# Antibody replacements at a bacterial ferredoxin surface

A tryptophan is the landmark of this site on a bacterial ferredoxin. It ends a short loop of proline and alanines, just ahead of a helix. The binder is an antibody Fv, made of a VH and a VL domain. All structures and binding outcomes here come from computer prediction, not from measurement.

Target sequence: MAMVVTEPCFGCKFTDCVVVCPTECFHEGESMLFINPDECIDCGACVPECPVSAIFYEGDVPAAWKGYVELNREMAPVCPPIRERKAPLPERERLPDETGGGDRMNGR

Starting design: VH: EVQLQQSGAELVRPGALVKLSCKASGFSITGYLIHWVKQRPEQGLEWIGWIRPSSGYTIYDPRFRGKASITADTSSNTAYLQLSSLTSEDAAVYYCATLGLLLFGAYDYWGQGTTLTVSA VL: DIQMTQSPSSLFASLGGKVTITCKASQDTQNFLAWFQHKPGKGPRLLIHYTNRLQPGIPSRFSGSGSGRDYSFSISNLEPEDIATYYCLQAYDNFTFGGGTKLEIK

Here is the predicted structure of the unmutated complex.
Amino acid sequence: MAMVVTEPCFGCKFTDCVVVCPTECFHEGESMLFINPDECIDCGACVPECPVSAIFYEGDVPAAWKGYVELNREMAPVCPPIRERKAPLPERERLPDETGGGDRMNGR
Amino acid sequence: EVQLQQSGAELVRPGALVKLSCKASGFSITGYLIHWVKQRPEQGLEWIGWIRPSSGYTIYDPRFRGKASITADTSSNTAYLQLSSLTSEDAAVYYCATLGLLLFGAYDYWGQGTTLTVSA
Amino acid sequence: DIQMTQSPSSLFASLGGKVTITCKASQDTQNFLAWFQHKPGKGPRLLIHYTNRLQPGIPSRFSGSGSGRDYSFSISNLEPEDIATYYCLQAYDNFTFGGGTKLEIK
């Protein structure tokens, strides 16, 4: 069981959570962050740090966002680790994708 | 144009097995979750499950475990719903959909529905 | 699992009027509640998600509200095109549709 980065992170990439992770299990995609479940120790320290409340314990992920459990597992190993705070994505990139949001589930 | 094209109506015998198809055009199913929904006139809509086609991972409503099997073939851009041991309770219209209930960008695209009739 | 009780099951209203449909969940759904329109011969259509967020292209006369276990959906200034069956869907613990509300307009 691990913490999971879910849909509210997509298009925002607030990285407040990264600096509090004791195992440095966050990995950086183009549009969102991912947690490597094999590196996560379930401490929950990252949860209150996310300004958009994107991070959940796996058992608490709403059904609407359950696809992100698998997405984190798939993408974290192929994305570079992130250990330092960075600026979030520009505000206009946080708007819905013109293709109806489908790109959110392809791991970018 | 984004479209989900479902296979035609089916008439099947009790106890048989049927496989319904849902072909996507205008997008790749690998970027989406594909849902299946059952509609009976007096029962309304019932969610069956979804598949993530890129991994083959599925989630089902417990009431459809052992009844429904969802698969996908990314090379043909098609998702499938298999129903086994058919009874009159399975007679319904079945929809496939790509459905994302995202906080800042929810979307839905639905197939036209496939009518399944189960006759003695 | 979460059960959804949708009321009323059918409804008659006048053009230009307003109707309200309710859904009550057996458990808190944390605002993961959507509303769909369904017309014969077509697939359903998402109108509102996350309780009150209107889909692009849906008229502002459609609205949603609620929290916890209690959610409402309203259509004001009713038009003939609004004749349909409406469903709530909770998406917090699996997916559960309400029983539906058939809207007739005179």
């Amino acid at each position: 069981m691990a913490m999971v980065v879910t849909e509210p992170c997509f298009g925002c990439k607030f990285t407040d959570c990264v600096v509090v992770c004791p195992t440095e299990c966050f990995h950086e995609g183009e549009s969102m962050l991912f947690i490597n479940p094999d590196e996560c120790i379930d401490c929950g320290a990252c949860v209150p740090e996310c300004p958009v409340s994107a991070i959940f314990y796996e058992g608490d992920v709403p059904a609407a966002w359950k696809g992100y459990v698998e997405l984190n597992r798939e993408m974290a190993p192929v994305c570079p680790p992130i250990r330092e705070r960075k600026a979030p994505l520009p505000e206009r990139e946080r708007l819905p994708d013109e293709t109806g949001g489908g790109d959110r589930m392809n791991g970018r | 144009e984004v479209q989900l094209q479902q296979s035609g109506a089916e008439l099947v015998r009790p106890g048989a097995l049927v496989k319904l198809s849902c072909k996507a055009s205008g997008f790749s199913i690998t970027g989406y979750l594909i849902h299946w929904v059952k509609q009976r006139p007096e029962q309304g809509l019932e969610w069956i499950g979804w598949i993530r086609p890129s991994s083959g991972y599925t989630i089902y409503d417990p009431r459809f475990r052992g009844k429904a099997s969802i698969t996908a073939d990314t090379s043909s851009n098609t998702a499938y719903l298999q129903l086994s041991s058919l009874t009159s309770e399975d007679a319904a219209v079945y929809y496939c959909a790509t459905l994302g209930l995202l906080l800042f960008g929810a979307y839905d695209y639905w197939g036209q529905g496939t009518t399944l009739t189960v006759s003695a | 699992d979460i059960q959804m009780t949708q009321s009323p099951s059918s409804l008659f209203a006048s053009l230009g009027g307003k109707v309200t449909i309710t859904c009550k969940a057996s458990q808190d759904t944390q605002n993961f509640l959507a509303w769909f329109q369904h017309k014969p011969g077509k697939g359903p259509r998402l109108l509102i998600h996350y309780t009150n967020r209107l889909q692009p292209g849906i008229p502002s006369r459609f609205s949603g509200s609620g929290s916890g276990r209690d959610y409402s959906f309203s259509i004001s200034n009713l038009e003939p095109e609004d004749i349909a069956t409406y469903y709530c869907l909770q998406a917090y613990d699996n997916f559960t549709f309400g029983g539906g509300t058939k809207l007739e307009i005179k």

Numbering runs sequentially along each chain and follows no antibody scheme. Binder residues are marked VH or VL, and unmarked residues belong to the target. Each candidate is built on the running best and compared with it.

In the starting model, VL holds the loop from Pro62 to Trp65. CDR-H2 lies along the following helix, where VH Arg52 forms a salt bridge with Glu74, and CDR-H3 reaches Glu7 and Pro8.

## 1. VH position 107

The first candidate changes VH tyrosine 107 to threonine in CDR-H3, where the ring only grazes Gly101. The calculation disfavors the replacement, and the starting design stays. No reliable pose emerges, and so faint an original contact does not explain the loss.

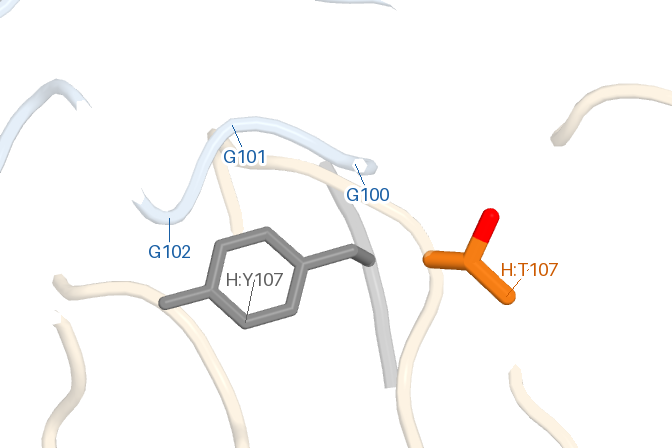
VH tyrosine 107 to threonine near the target's Gly100, Gly101 and Gly102, with the old side chain gray, the new one orange and target residues blue. In every panel, a dashed line is a polar contact in that particular model; the description keeps to bonds found in a majority of the models.

## 2. VL position 95

VL phenylalanine 95, which rests against Ala63 and Ala64 from CDR-L3, goes to tyrosine. Predicted binding is weaker, so the phenylalanine remains. The model cannot place this candidate with confidence. Tyrosine adds only a hydroxyl, which may lack room or a hydrogen-bond partner beside the alanines.

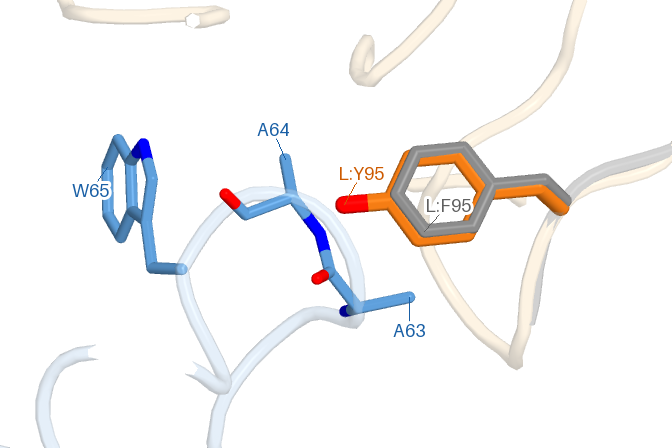
VL phenylalanine 95 to tyrosine beside the target's Ala63, Ala64 and Trp65.

## 3. VH positions 54 and 103

This candidate combines VH serine 54 to histidine with VH leucine 103 to lysine. The serine, in CDR-H2, brushes Glu74, while the leucine, in CDR-H3, sits against Pro8.

The pair ranks lower and is dropped. Its binding position is uncertain. A charged lysine may suit a nonpolar contact poorly, or histidine may crowd the helix, but the effects cannot be separated.

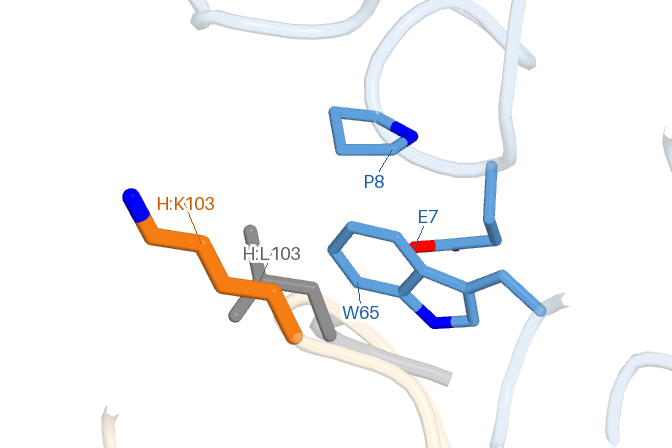
VH leucine 103 to lysine with the target's Glu7, Pro8 and Trp65.

## 4. VH positions 104 and 107

Two CDR-H3 replacements come together: VH phenylalanine 104 to tyrosine and VH tyrosine 107 to glutamate. The phenylalanine lightly touches Glu7, Arg94, Pro96 and Arg104, and the old tyrosine skims Gly101.

The calculation favors this candidate, which becomes the running best. The binder shifts and VH Leu33 leaves Met105. VH Tyr104 makes only faint contact with Glu7 and Arg104, and VH Glu107 has no lasting partner. These contacts do not account for the gain, and neither replacement can be credited alone. Tyrosine is evidently dispensable at VH 107, at least in this pairing.

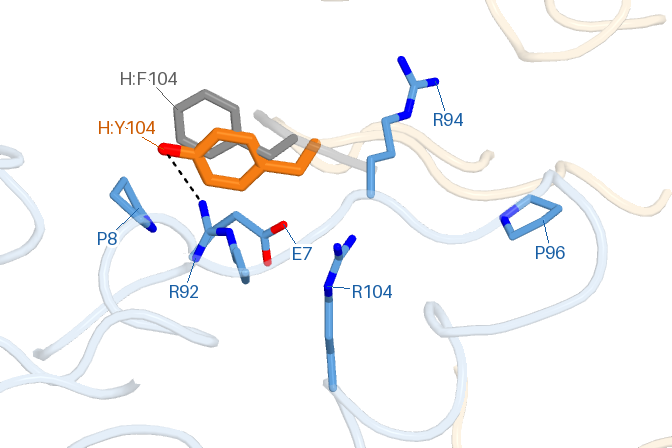
VH phenylalanine 104 to tyrosine among the target's Glu7, Pro8, Arg92, Arg94, Pro96 and Arg104.

## 5. VH position 54 and VL position 32

VH serine 54 to arginine is paired with VL phenylalanine 32 to tyrosine. The serine is at the edge of Glu74, and the CDR-L1 phenylalanine lies against Pro62, Ala64 and Trp65.

Together they are expected to hurt binding, and neither is kept. No dependable pose is found. Arginine could in principle pair with Glu74, but its bulk, or a hydroxyl on the nonpolar patch, may outweigh any such benefit.

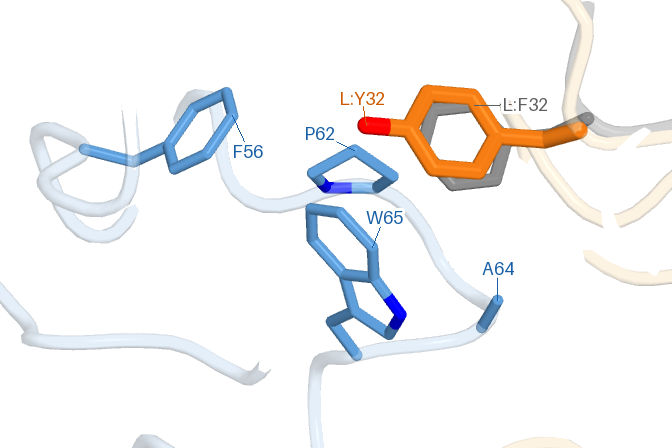
VL phenylalanine 32 to tyrosine with the target's Phe56, Pro62, Ala64 and Trp65.

## 6. VH position 106

In CDR-H3, VH alanine 106 goes to proline. The alanine has only a glancing contact with Gly101. The replacement is predicted to be advantageous and joins the running best.

The proline makes no consistent contact with the target. Its ring restricts backbone rotation, so it may act indirectly by holding CDR-H3 in a useful shape.

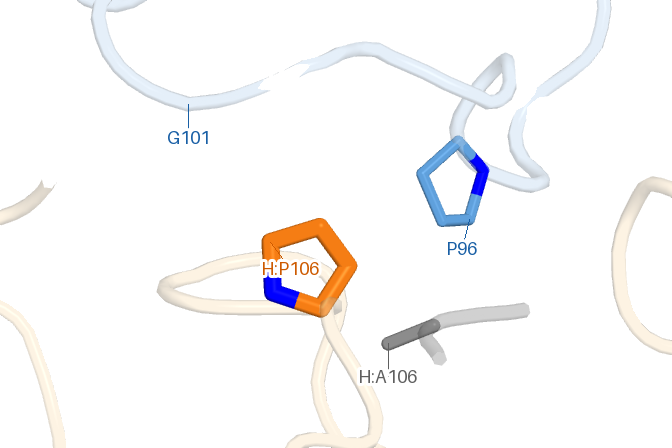
VH alanine 106 to proline near the target's Pro96 and Gly101.

## 7. VH position 57

VH tyrosine 57 to isoleucine replaces a CDR-H2 ring that leans on Glu70. The candidate ranks about level with the running best, which is retained.

The isoleucine has no regular partner, and the binder settles differently. VH Trp50 loses Gly67, VH Leu102 trades Glu7 for Tyr68, and VL Leu54 gains a backbone hydrogen bond with Gly101. The gains and losses may roughly cancel.

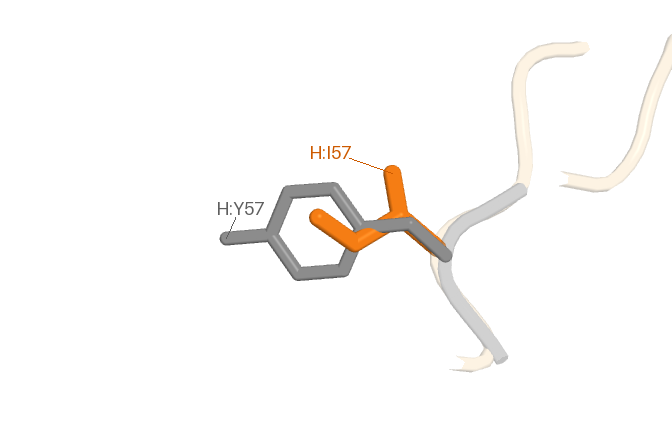
VH tyrosine 57 to isoleucine, with no target residue close enough to draw.

## 8. VH positions 59 and 104

The replacements here are VH isoleucine 59 to arginine and VH tyrosine 104 to isoleucine. In the running best, VH Ile59 of CDR-H2 contacts Lys66, and VH Tyr104 lies against Phe10 and Arg104.

Predicted binding is much weaker, and both are discarded. The model finds no convincing arrangement. Arginine would bring positive charge close to Lys66, and isoleucine cannot match the broad face of an aromatic ring. Either could contribute.

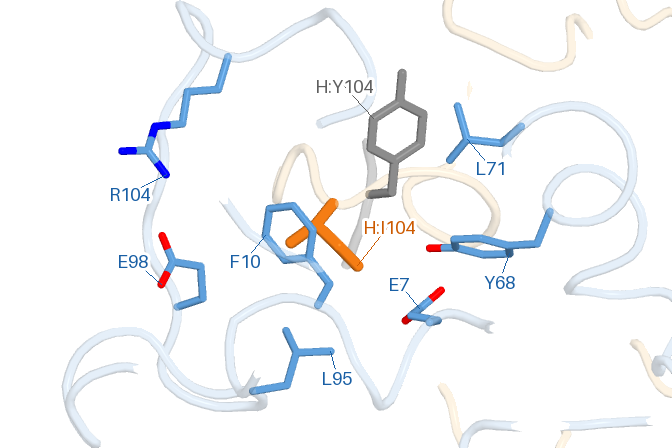
VH tyrosine 104 to isoleucine amid the target's Glu7, Phe10, Tyr68, Leu71, Leu95, Glu98 and Arg104.

## 9. VH position 106 and VL position 94

VH proline 106 to serine accompanies VL asparagine 94 to aspartate. The proline has no persistent target contact, and the CDR-L3 asparagine just reaches Ala63.

This combination is disfavored by the calculation and set aside. The pose moves, with the serine grazing Arg104 and the aspartate still just reaching Ala63. A looser CDR-H3 would fit the result of candidate 6, though the added negative charge may also matter.

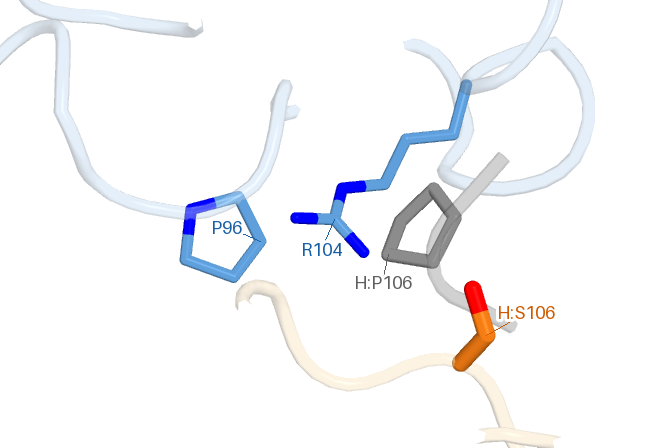
VH proline 106 to serine near the target's Pro96 and Arg104.

## 10. VH position 59 and VL position 32

This candidate carries VH isoleucine 59 to threonine and VL phenylalanine 32 to leucine. The isoleucine rests on Lys66, and the phenylalanine covers Pro62, Ala64 and Trp65. It ranks lower, leaving the running best unchanged.

The leucine keeps the same partners, but the threonine loses its hold on the target. As the binder shifts, VH Arg52 exchanges its Glu74 salt bridge for a hydrogen bond to the Lys66 backbone. VH Leu33 gains Lys66, VH Leu102 takes over Gly67 from VH Trp50, and VH Tyr57 leaves Glu70. Reduced nonpolar surface at either replaced position is a plausible cost.

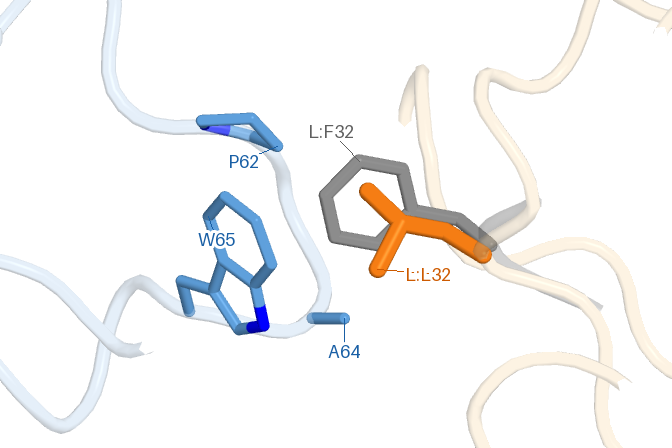
VL phenylalanine 32 to leucine against the target's Pro62, Ala64 and Trp65.

## 11. VH position 106 and VL position 91

VH proline 106 to arginine is combined with VL alanine 91 to isoleucine. The proline stays clear of the target. The CDR-L3 alanine nestles against Ala64, and its backbone hydrogen-bonds to the backbones of Ala63 and Ala64.

The pair is predicted to be severely damaging and is not adopted. No trustworthy pose results. A branched side chain could push the paired backbones apart, while losing proline could relax CDR-H3.

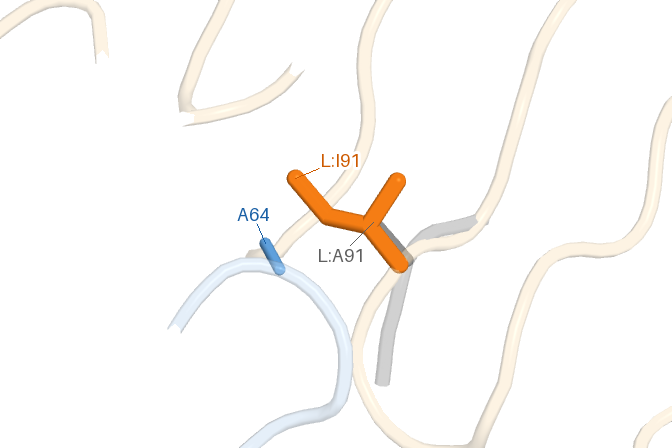
VL alanine 91 to isoleucine beside the target's Ala64.

## 12. VL position 56

VL proline 56 to serine alters a CDR-L2 residue with no sustained target contact. The replacement is predicted to be tolerated, with no clear gain, so the proline stays. The serine likewise finds no partner, which suggests that this position contributes little.

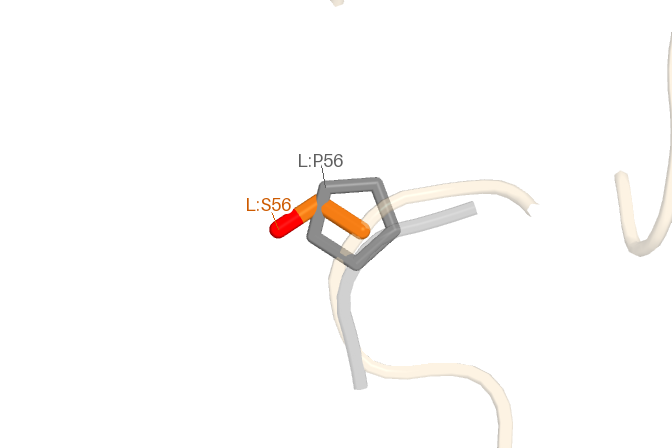
VL proline 56 to serine, with no target residue near enough to be shown.

## 13. VH position 106 and VL position 92

VH proline 106 to valine comes with VL tyrosine 92 to histidine. The proline has no direct partner, whereas the CDR-L3 tyrosine lies on Pro62 and shares a backbone hydrogen bond with Ala63.

The candidate ranks far lower and is dropped. Its placement is unreliable. Histidine could keep the backbone bond, but its smaller, more polar ring may cover Pro62 less well. The simultaneous loss of VH Pro106 leaves the cause open.

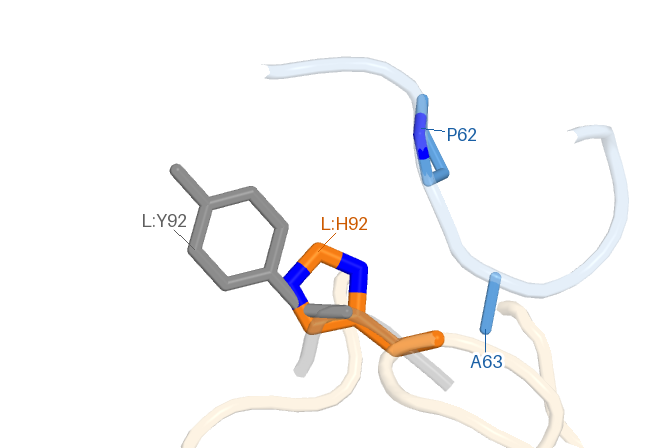
VL tyrosine 92 to histidine with the target's Pro62 and Ala63.

## 14. VH position 55

In CDR-H2, VH serine 55 goes to proline. The serine lightly contacts Glu70 and Glu74. This replacement is expected to hurt, and the serine is retained.

The proline makes no stable contact, and the binder moves. VH Trp50 loses Lys66 and Gly67, while VH Arg52 leaves Glu74 and approaches the like-charged Arg73. New contacts of VH Leu101 with Ala64 and VL Arg53 with Glu7 apparently do not compensate. Proline may distort the loop where it meets the helix.

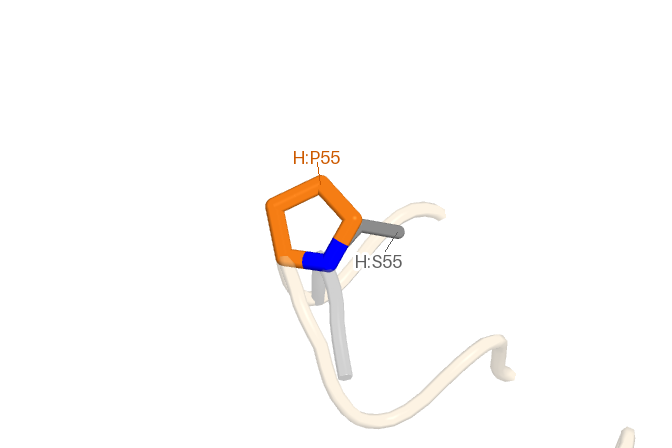
VH serine 55 to proline, with no target residue within drawing distance.

## 15. VH position 104 and VL position 91

VH tyrosine 104 to histidine is joined by VL alanine 91 to isoleucine. The tyrosine contacts Phe10 and Arg104, and the alanine fits against Ala64 while bonding to the loop's backbone.

The calculation strongly disfavors the pair, and neither is carried forward. The model cannot settle on a pose. Both candidates containing VL Ile91 fall sharply, which hints at crowding, but each has a second replacement. Here histidine may also offer Phe10 too little nonpolar surface.

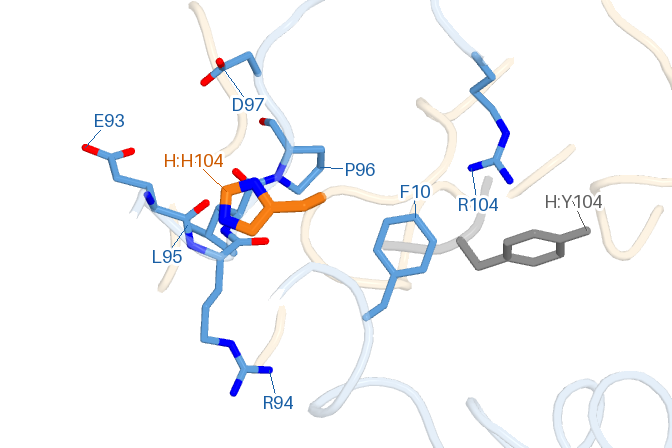
VH tyrosine 104 to histidine among the target's Phe10, Glu93, Arg94, Leu95, Pro96, Asp97 and Arg104.

## 16. VH position 105 and VL position 31

VH glycine 105 to glutamine is paired with VL asparagine 31 to lysine. The CDR-H3 glycine skims Arg104, and the CDR-L1 asparagine has no regular target contact. Predicted binding is stronger, and this candidate becomes the running best.

The glutamine grazes Leu71 and the lysine grazes Glu98. In the shifted pose, VH Leu33 meets Lys66, VH Leu101 meets Ala64, and VH Ser54 hydrogen-bonds to Glu70. VH Trp50 loses Gly67, VH Tyr57 loses Glu70, and the Glu74 salt bridge disappears. Replacing glycine may steady CDR-H3, and lysine may suit an acidic neighbor, but neither effect is isolated.

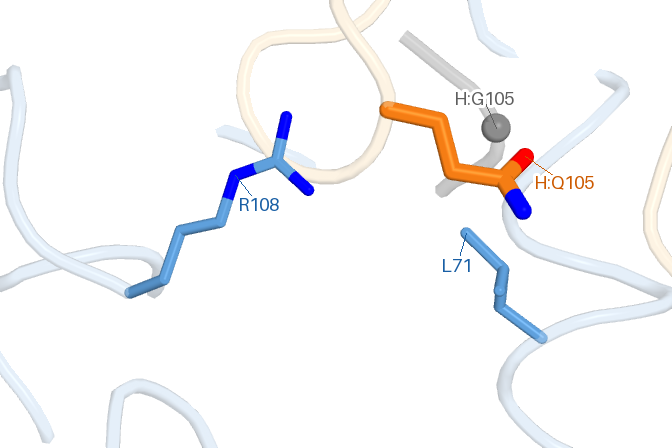
VH glycine 105 to glutamine with the target's Leu71 and Arg108.

## The overall best design

Candidate 16 is the overall best. It ranks far higher than the start, and its predicted interface is moderately confident. It carries VH Tyr104, Gln105, Pro106 and Glu107, together with VL Lys31.

Final design: VH: EVQLQQSGAELVRPGALVKLSCKASGFSITGYLIHWVKQRPEQGLEWIGWIRPSSGYTIYDPRFRGKASITADTSSNTAYLQLSSLTSEDAAVYYCATLGLLLYQPEDYWGQGTTLTVSA VL: DIQMTQSPSSLFASLGGKVTITCKASQDTQKFLAWFQHKPGKGPRLLIHYTNRLQPGIPSRFSGSGSGRDYSFSISNLEPEDIATYYCLQAYDNFTFGGGTKLEIK

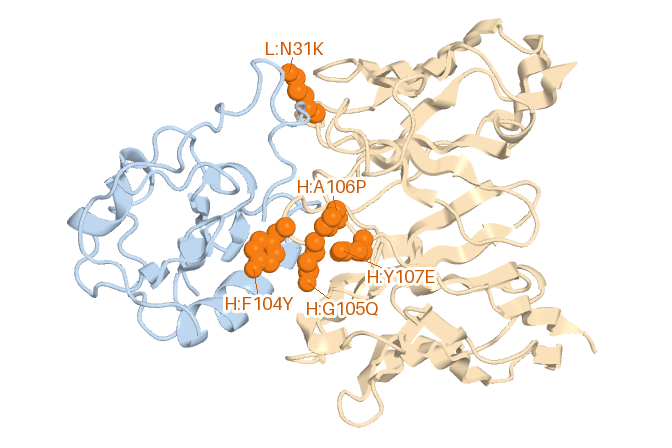
The final complex, with the target pale blue, the binder pale orange and side chains that differ from the start as orange spheres.

## What the target wants from a binder

At the loop from Pro62 to Trp65, the predictions favor close nonpolar packing and backbone hydrogen bonds. VL Phe32, Tyr92 and Phe95 supply aromatic rings, and the small VL Ala91 lets the backbones meet. Tyrosine at VL 95 is disfavored on its own. Replacements at VL 32, 91 and 92 rank lower too, although only tested in pairs.

In CDR-H3, the predictions favor hydrophobic side chains followed by a restrained backbone. In the final model, VH Tyr104 lies against Phe10, Met32, Phe34, Tyr68 and Leu71. VH Leu101 covers Ala64, VH Leu102 meets Trp65, Gly67 and Tyr68, and VH Leu103 contacts Glu7 and Phe10. Proline at VH 106 is the only replacement predicted to help in isolation.

Along the helix, VH Leu33 and Trp50 rest on Lys66, VH Arg52 lies on Val69 and Glu70, and the small polar VH Ser54 bonds to Glu70. Elsewhere, VL Arg53 pairs with Glu7. The Glu74 salt bridge appears dispensable, and VH 57 and VL 56 each tolerate the replacement tried.

The predictions argue against proline at VH 55. More tentatively, they argue against bulk at VH 54 or VL 91, against polar or charged residues at VH 59 or 103, and against giving up VH Tyr104 for a smaller side chain.